The target is a DUF6699 domain-containing protein from Armillaria.

Target sequence: MRGSWHLLYDVITRRFASQPRCDFNELAVQPPVKYLKINLGYALPPIIVYSRSDVAAGVTLQDIFQELFNVFKTKVPPNVFSAMSKPVQTIATEQFKKRTNGKGNVYHDGTLWSDFLGPNRYFAGLSRRAKDDAWDAWFVPGPQ

Starting minibinder: DEEESEELREELLDFIPEILRSLFRGREISVALYTKTSDEDEAYAIADELRIIDPSVVGAVVRKKDGKFRVYVFRLRASQ

Predicted structure:
Amino acid sequence: MRGSWHLLYDVITRRFASQPRCDFNELAVQPPVKYLKINLGYALPPIIVYSRSDVAAGVTLQDIFQELFNVFKTKVPPNVFSAMSKPVQTIATEQFKKRTNGKGNVYHDGTLWSDFLGPNRYFAGLSRRAKDDAWDAWFVPGPQ
Amino acid sequence: DEEESEELREELLDFIPEILRSLFRGREISVALYTKTSDEDEAYAIADELRIIDPSVVGAVVRKKDGKFRVYVFRLRASQ
């Protein structure tokens, strides 16, 4: 696949860059694109990451990292949460309790989308979907 | 288990982010056929849910073959 690519970074700790410090201004994919459609799963609609700067040839790693960060810090609306399956609600509630040190009420305060990542909280890159122009995001628990 | 044939693994290698490919080749990340369905939306919904409810799942790929959608699940082997 031409557009094949790889991402080498740890969005959360920044200690797992596998090469000398990653240049966040690098293009996210080759050939450059003005936007990327990314499937995150987790009952989220696909997100679209736009190239932030006209001076860059296309979407950069920084554009992706910023959008992922923004999306996963967003609260899940209560009606969306209540429509999820009970196993999914349980997993997110457990992460909510960890994040809040057992304080608060998940039904009143709401979860963040990051609470649905479970142990797989580190972005490991994108892979191309066979079906459309979208990319699938992968998350891993990180090296321990 | 048919999903681990050498041909299948080679086809699926391109669906794995580059940083994880050495783990797949070394079998630290395994792949298995989870289910088949004729409903494309169901296949993607299953793939999405597995990544949440099963902490060993690091990725899932949906492939159409012979009129059915196959959900392949990639799992990271637990460290001992």
């Amino acid at each position: 696949m031409r557009g094949s690519w790889h991402l080498l970074y740890d969005v959360i700790t920044r200690r797992f860059a596998s090469q000398p410090r990653c240049d966040f201004n690098e293009l996210a994919v080759q050939p450059p694109v003005k936007y990327l459609k990314i499937n995150l799963g987790y009952a989220l609609p696909p997100i679209i990451v736009y190239s932030r700067s006209d001076v860059a040839a296309g979407v950069t790693l920084q554009d992706i990292f910023q959008e992922l960060f923004n999306v996963f810090k967003t609260k899940v609306p209560p009606n969306v949460f209540s429509a999820m399956s009970k196993p999914v609600q349980t997993i997110a509630t457990e992460q909510f309790k960890k994040r809040t040190n057992g304080k608060g009420n998940v039904y009143h305060d709401g979860t963040l989308w990051s609470d649905f990542l479970g142990p797989n909280r580190y972005f490991a890159g994108l892979s191309r979907r066979a079906k459309d122009d979208a990319w699938d995001a992968w998350f891993v628990p990180g090296p321990q | 288990d048919e999903e681990e044939s050498e041909e299948l693994r080679e086809e699926l290698l391109d669906f794995i982010p580059e940083i994880l490919r050495s783990l797949f080749r070394g079998r630290e990340i395994s792949v298995a056929l989870y289910t088949k369905t004729s409903d494309e939306d169901e296949a993607y919904a299953i793939a999405d849910e597995l990544r949440i409810i099963d902490p060993s799942v690091v990725g899932a790929v949906v492939r159409k073959k012979d009129g059915k959608f196959r959900v392949y699940v990639f799992r990271l082997r637990a460290s001992q």

All structures and binding effects described here are inferred by computation, not observed in experiments.

## Mutant 1: F15E+L23P

In the starting binder, Phe15 of helix 1 hydrogen-bonds through its backbone to target Ser127, while Leu23, in a loop, has no stable contact. With F15E+L23P, predicted binding is essentially unchanged, and the starting design remains the current lead. Binder Glu15 keeps the hydrogen bond, which needs no particular side chain, and Pro23 also stays clear of the target.

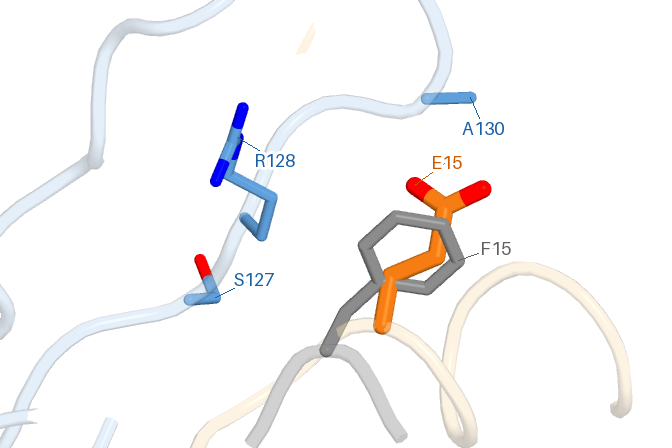
F15E beside target Ser127, Arg128 and Ala130, with the old side chain gray, the new one orange and target residues blue. Throughout, dashed lines are the polar contacts of just the one model drawn; the discussion ignores those that don't recur across predictions.

## Mutant 2: I53L+P55T

Binder Ile53, in helix 2, rests against target Pro87 and Val88. Pro55, in the following loop, touches target Pro119 and makes a backbone hydrogen bond to Asn120. I53L+P55T comes out ahead in the prediction and becomes the current lead.

Both new residues keep the same partners, and binder Val58 gains contact with target Trp138. Leucine generally suits a helix better than isoleucine, and threonine frees the loop from proline's rigid ring. Either could help the binder settle, but their contributions cannot be separated.

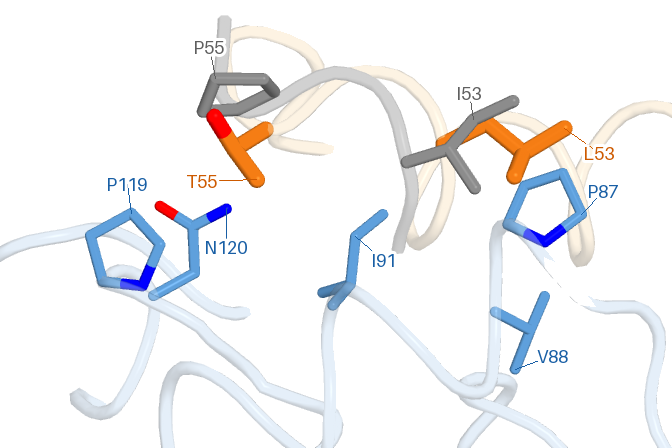
I53L+P55T with target Pro87, Val88, Ile91, Pro119 and Asn120.

## Mutant 3: F15L

In the current lead, binder Phe15 only grazes target Ser127 and Trp138. The modelled interface improves with F15L, which is carried forward.

Leu15 packs against target Ser127. Elsewhere, binder Leu23 reaches target Leu8, Phe24 reaches Val140, and Tyr44 hydrogen-bonds to Arg129, although contacts with target Ala43 and Ala124 are lost. This single mutation earns the credit, perhaps because leucine fits the strand surface better than a bulky ring and lets the neighboring loop settle.

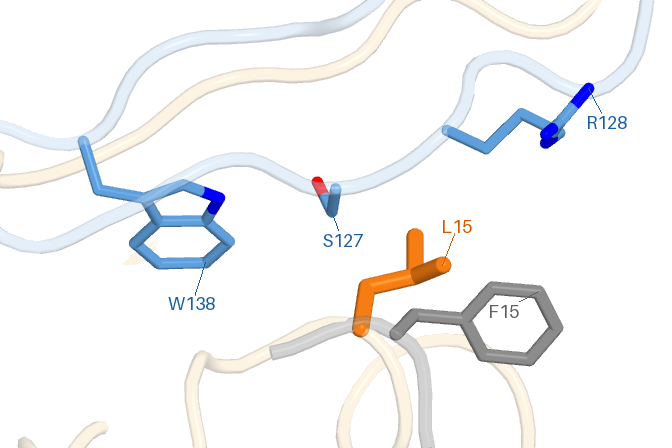
F15L with target Ser127, Arg128 and Trp138.

## Mutant 4: I52M+L53Y

Binder Ile52, in helix 2, sits in a hydrophobic cluster of target Tyr42, Val88, Ile91 and Phe116, and its neighbor Leu53 covers Pro87 and Val88. I52M+L53Y is predicted to bind much more weakly and is set aside.

The binder shifts. Of that target cluster, Met52 keeps only Tyr42, adding a backbone hydrogen bond to Asn120, while Tyr53 lies against Tyr42 and Ile91. Binder Leu20 and Phe24 both lose target Val140. The longer side chains probably overfill a site suited to compact ones, and new polar contacts with target Arg129 and Ala130 do not compensate.

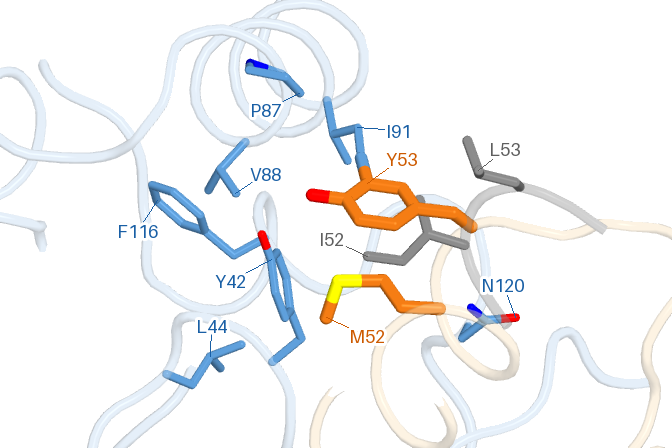
I52M+L53Y, with the old binder overlaid on the new pose, near target Tyr42, Pro87, Val88, Ile91 and Phe116.

## Mutant 5: L15V+L53V

Binder Leu15 lies on target Ser127, and Leu53 on Pro87 and Val88. After L15V+L53V the modelled interface deteriorates, so both leucines stay.

Val53 keeps its partners, but Val15 merely brushes target Ser127 and Trp138. The binder moves, and the contacts its Leu23, Phe24 and Tyr44 gained in mutant 3 disappear. Valine is shorter than leucine and less comfortable in a helix, which could matter at either position.

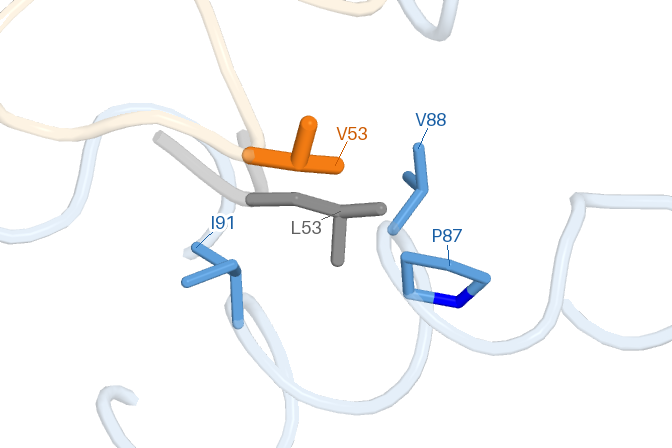
L53V with target Pro87, Val88 and Ile91.

## Mutant 6: R51S+V57L

Binder Arg51, in helix 2, lies along target Tyr42 and hydrogen-bonds to the backbone of Ala137. Val57, in a loop, makes a backbone hydrogen bond to target Asn120. R51S+V57L falls far behind in the prediction and is dropped.

No reliable bound arrangement emerges, so new contacts cannot be assigned. Serine is probably too short to replace arginine's combination of a long packing surface and a hydrogen-bonding tip, though the larger residue at 57 may also contribute.

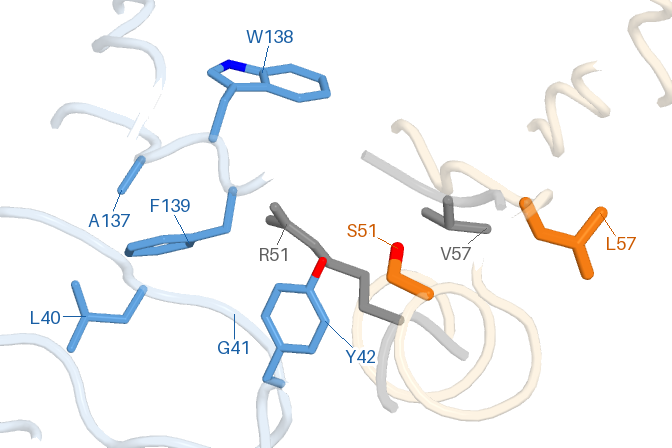
R51S+V57L with target Leu40, Tyr42, Ala137, Trp138 and Phe139.

## Mutant 7: R51V+T55F

Binder Arg51 bridges target Tyr42 and Ala137, while Thr55 touches Pro119 and bonds through its backbone to Asn120. Much weaker binding is predicted for R51V+T55F, and the current lead stands.

Val51 still touches target Tyr42 but cannot bond to Ala137. Phe55 keeps the threonine's contacts and adds target Ile91, Gln95 and Gly118, yet binder Asp48 and Tyr44 lose their hydrogen bonds to target Ala43 and Arg129. The extra aromatic packing seemingly cannot replace these polar anchors, and may itself disturb them.

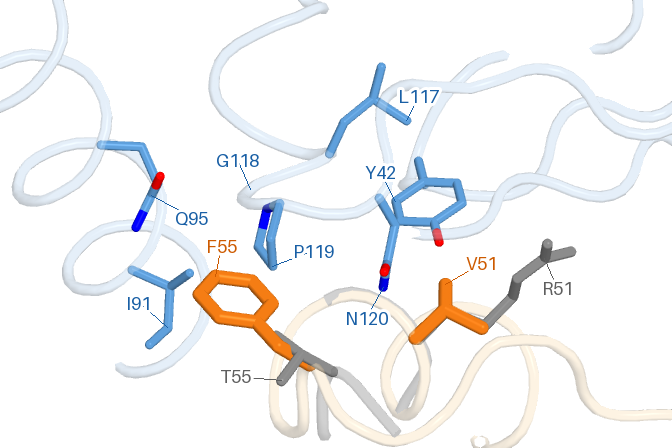
R51V+T55F with target Tyr42, Ile91, Gln95, Gly118, Pro119 and Asn120.

## Mutant 8: L23M+S79R

Binder Leu23 touches target Leu8, whereas Ser79, near the binder's C terminus, has no lasting contact. L23M+S79R is predicted to bind more tightly and takes over as the current lead.

Neither new side chain holds a stable contact. Instead, binder Ile19 and Phe24 pick up target Leu8, and Arg25 meets Pro143. The benefit may come indirectly from a reseated loop, but the contacts do not reveal which mutation is responsible.

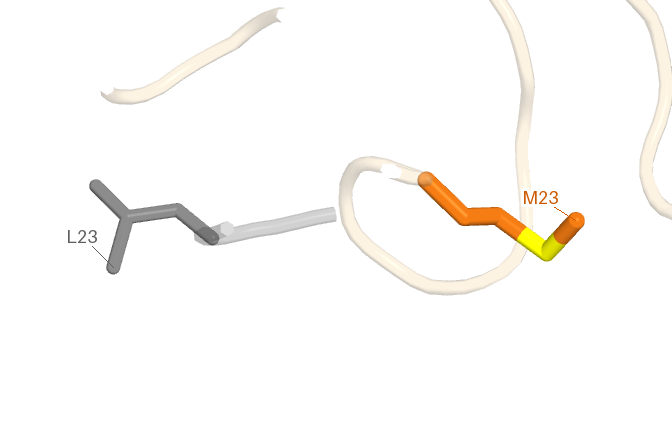
L23M, with the old binder overlaid on the new pose and no target residue close enough to draw.

## Mutant 9: E18K+V58T

Binder Glu18, in a loop, just brushes target His6. Val58, in strand 2, packs against target Trp138 and Val140 and shares a backbone hydrogen bond with Phe139. With E18K+V58T the modelled interface deteriorates sharply, and neither mutation is kept.

Lys18 only skims target Gly3. Thr58 retains target Val140 but loses both Trp138 and the bond to Phe139. Threonine resembles valine in shape, but its hydroxyl may be unwelcome on this hydrophobic surface. The charge reversal at 18 could also be costly.

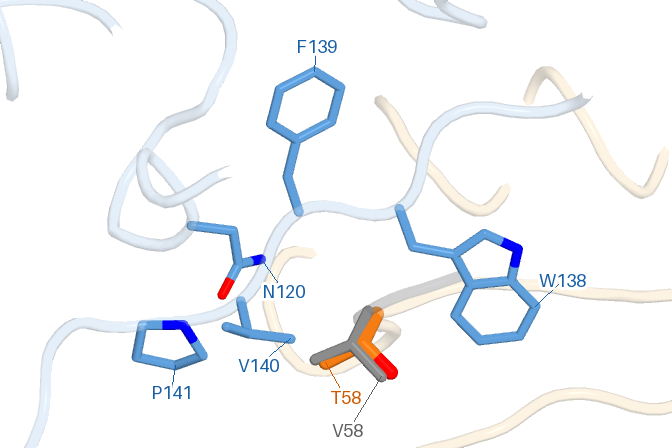
V58T with target Asn120, Trp138, Phe139, Val140 and Pro141.

## Mutant 10: I19V

Binder Ile19, in the loop after helix 1, lies across target His6, Leu7 and Leu8. I19V comes out level in the prediction, leaving the current lead in place. Val19 keeps those partners and adds target Ala124, while binder Phe24 replaces Arg25 against target Pro143. A slightly smaller branched hydrophobe appears to serve equally well.

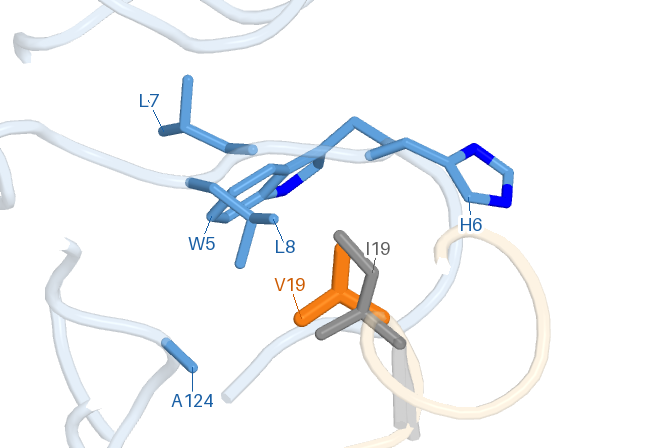
I19V with target Trp5, His6, Leu7, Leu8 and Ala124.

## Mutant 11: V57E+F74H

Binder Val57 bonds through its backbone to target Asn120, and Phe74, in strand 3, leans on Trp138. V57E+F74H lands far behind in the prediction and is discarded.

The model finds no dependable placement for the binder. Both mutations make a hydrophobic side chain polar, which could spoil the packing around target Trp138 or unsettle the binder's own fold.

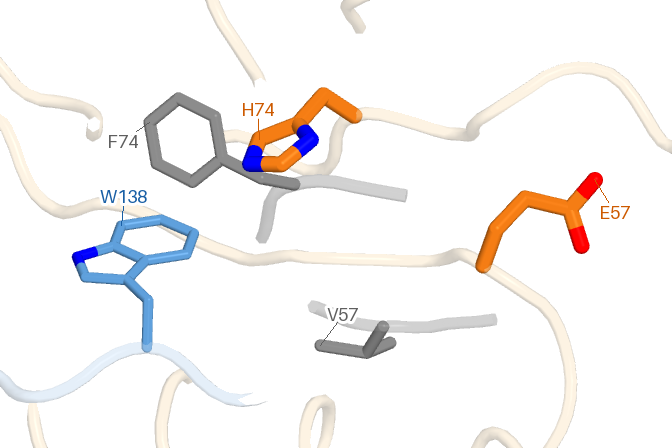
V57E+F74H with target Trp138.

## Mutant 12: E18H

Binder Glu18 has only a glancing contact with target His6. E18H alone is predicted to bind far more weakly, so the glutamate stays.

His18 finds no stable partner, and binder Arg25 loses target Pro143, but these modest changes do not explain so large a drop. Mutant 9 also removed this glutamate, so its negative charge or its influence on the loop may matter. That earlier loss therefore cannot be pinned on V58T alone.

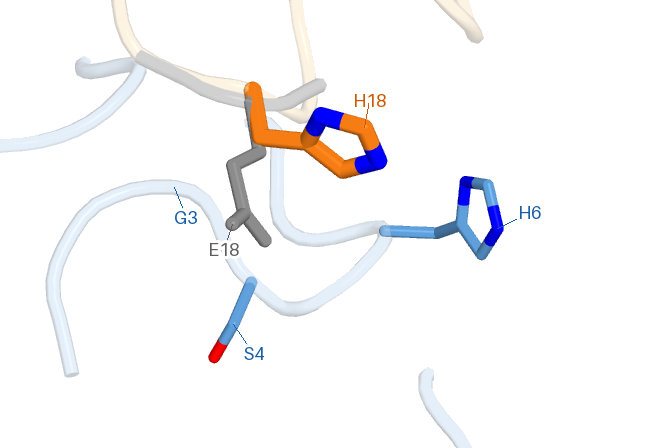
E18H with target Gly3, Ser4 and His6.

## Mutant 13: L20F+D48R

Binder Leu20, in a loop, touches target Ala124 and Val140. Asp48, in helix 2, nestles against target Gly41, Tyr42 and Ala43 and hydrogen-bonds to the Ala43 backbone. The modelled interface deteriorates greatly under L20F+D48R, which is not adopted.

Arg48 touches only target Ala43 and loses the hydrogen bond, plausibly because arginine cannot accept a bond from a backbone NH as aspartate can. Phe20 adds target Trp138, but its bulk may displace its neighbors: binder Leu15, Pro17 and Phe24 all lose contacts.

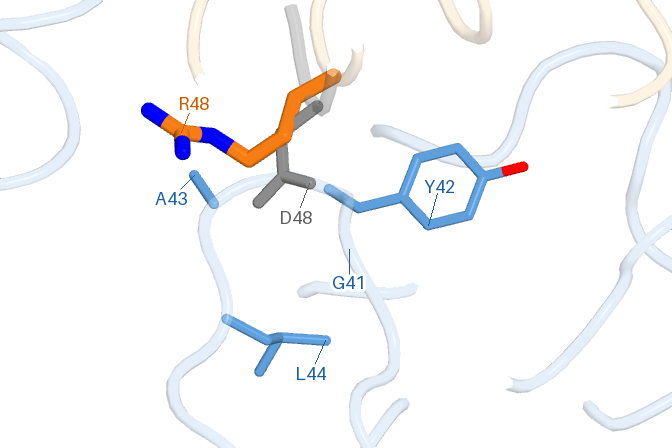
D48R with target Gly41, Tyr42, Ala43 and Leu44.

## Mutant 14: Y44F+R51A

Binder Tyr44, in helix 2, both packs against and hydrogen-bonds to target Arg129, while Arg51 engages Tyr42 and Ala137. Y44F+R51A comes out far behind in the prediction, and the current lead is retained.

No trustworthy complex is obtained. Each mutation removes a hydrogen-bonding group. Every replacement of binder Arg51 has fared badly, suggesting that it is an anchor, although each came with a second mutation.

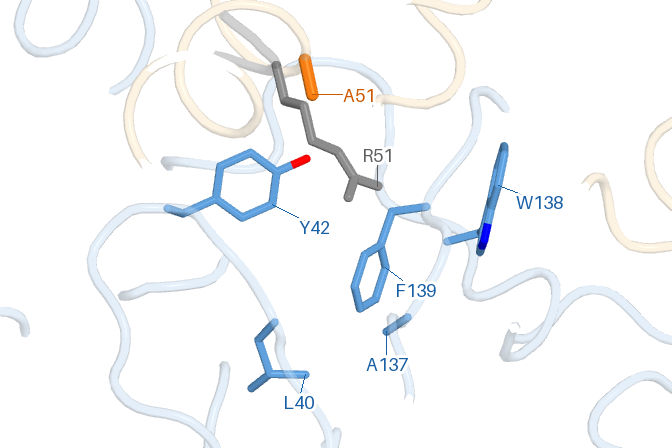
R51A with target Leu40, Tyr42, Ala137, Trp138 and Phe139.

## Mutant 15: P17G+I19P

Binder Pro17 sits on target Ala124, Gly125 and Trp138, and Ile19 covers His6, Leu7 and Leu8. For P17G+I19P the prediction is much weaker binding, so the pair is rejected.

The binder slides, leaving Gly17 scarcely in reach of target Leu126 and Pro19 against only Ala124. Glycine removes both packing surface and rigidity, while proline constrains the backbone at a new point. Together they probably reshape the loop.

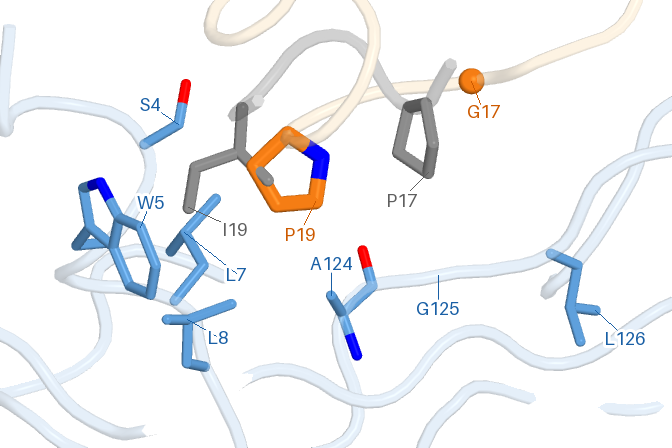
P17G+I19P with target Trp5, Leu7, Leu8, Ala124, Gly125 and Leu126.

## Mutant 16: I52Q+F74L

Binder Ile52 fills the cluster of target Tyr42, Val88, Ile91 and Phe116, and Phe74 contacts Trp138. With I52Q+F74L the modelled interface deteriorates severely, and the current lead is unchanged.

The binder changes position. Leu74 still reaches target Trp138, but Gln52 touches only Ala43 and Val88. A polar amide probably suits this greasy site poorly, and, like methionine earlier, glutamine lacks isoleucine's compact branching. F74L may share the cost.

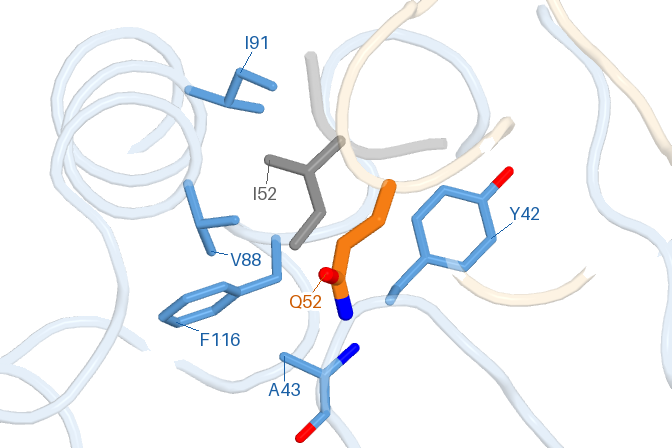
I52Q with target Tyr42, Ala43, Val88, Ile91 and Phe116.

## What the predictions favor

The best design overall is mutant 8, carrying F15L+L23M+I53L+P55T+S79R. It comes out far ahead of the start in the prediction, with a confidently modelled interface.

Final sequence: DEEESEELREELLDLIPEILRSMFRGREISVALYTKTSDEDEAYAIADELRILDTSVVGAVVRKKDGKFRVYVFRLRARQ

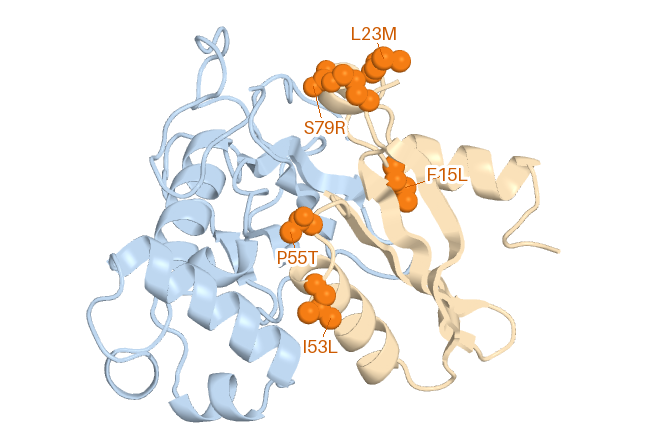
The final complex, with the target pale blue, the binder pale orange and side chains that differ from the start as orange spheres.

Along binder helix 2, the predictions favor compact, branched hydrophobes: Ile52 in the cluster of target Tyr42, Val88, Ile91 and Phe116, and Leu53 on Pro87 and Val88. Polar residues hold the same helix in place, with binder Arg51 and Asp48 bonding to the target backbone at Ala137 and Ala43, Tyr44 to Arg129, and the untested Glu49 to Ser85. Binder Thr55 and Val57 add backbone bonds to target Asn120.

The target surface around Ala124, Trp138 and Val140 favors nonpolar partners, supplied by binder Pro17, Leu20, Phe24, Val58 and Phe74. Leucine is preferred at binder position 15, against target Ser127, and either isoleucine or valine works at 19, against target His6, Leu7 and Leu8. Binder Glu18 is worth keeping despite its slight contact.

The predictions argue against shortening binder Arg51, reversing the charge at 48, crowding 52 and 53, putting polar groups at 52, 57, 58 or 74, and moving the proline in the loop at 17 to 19. These warnings rest on paired mutations, so they apply more firmly to the combinations tested than to any single residue.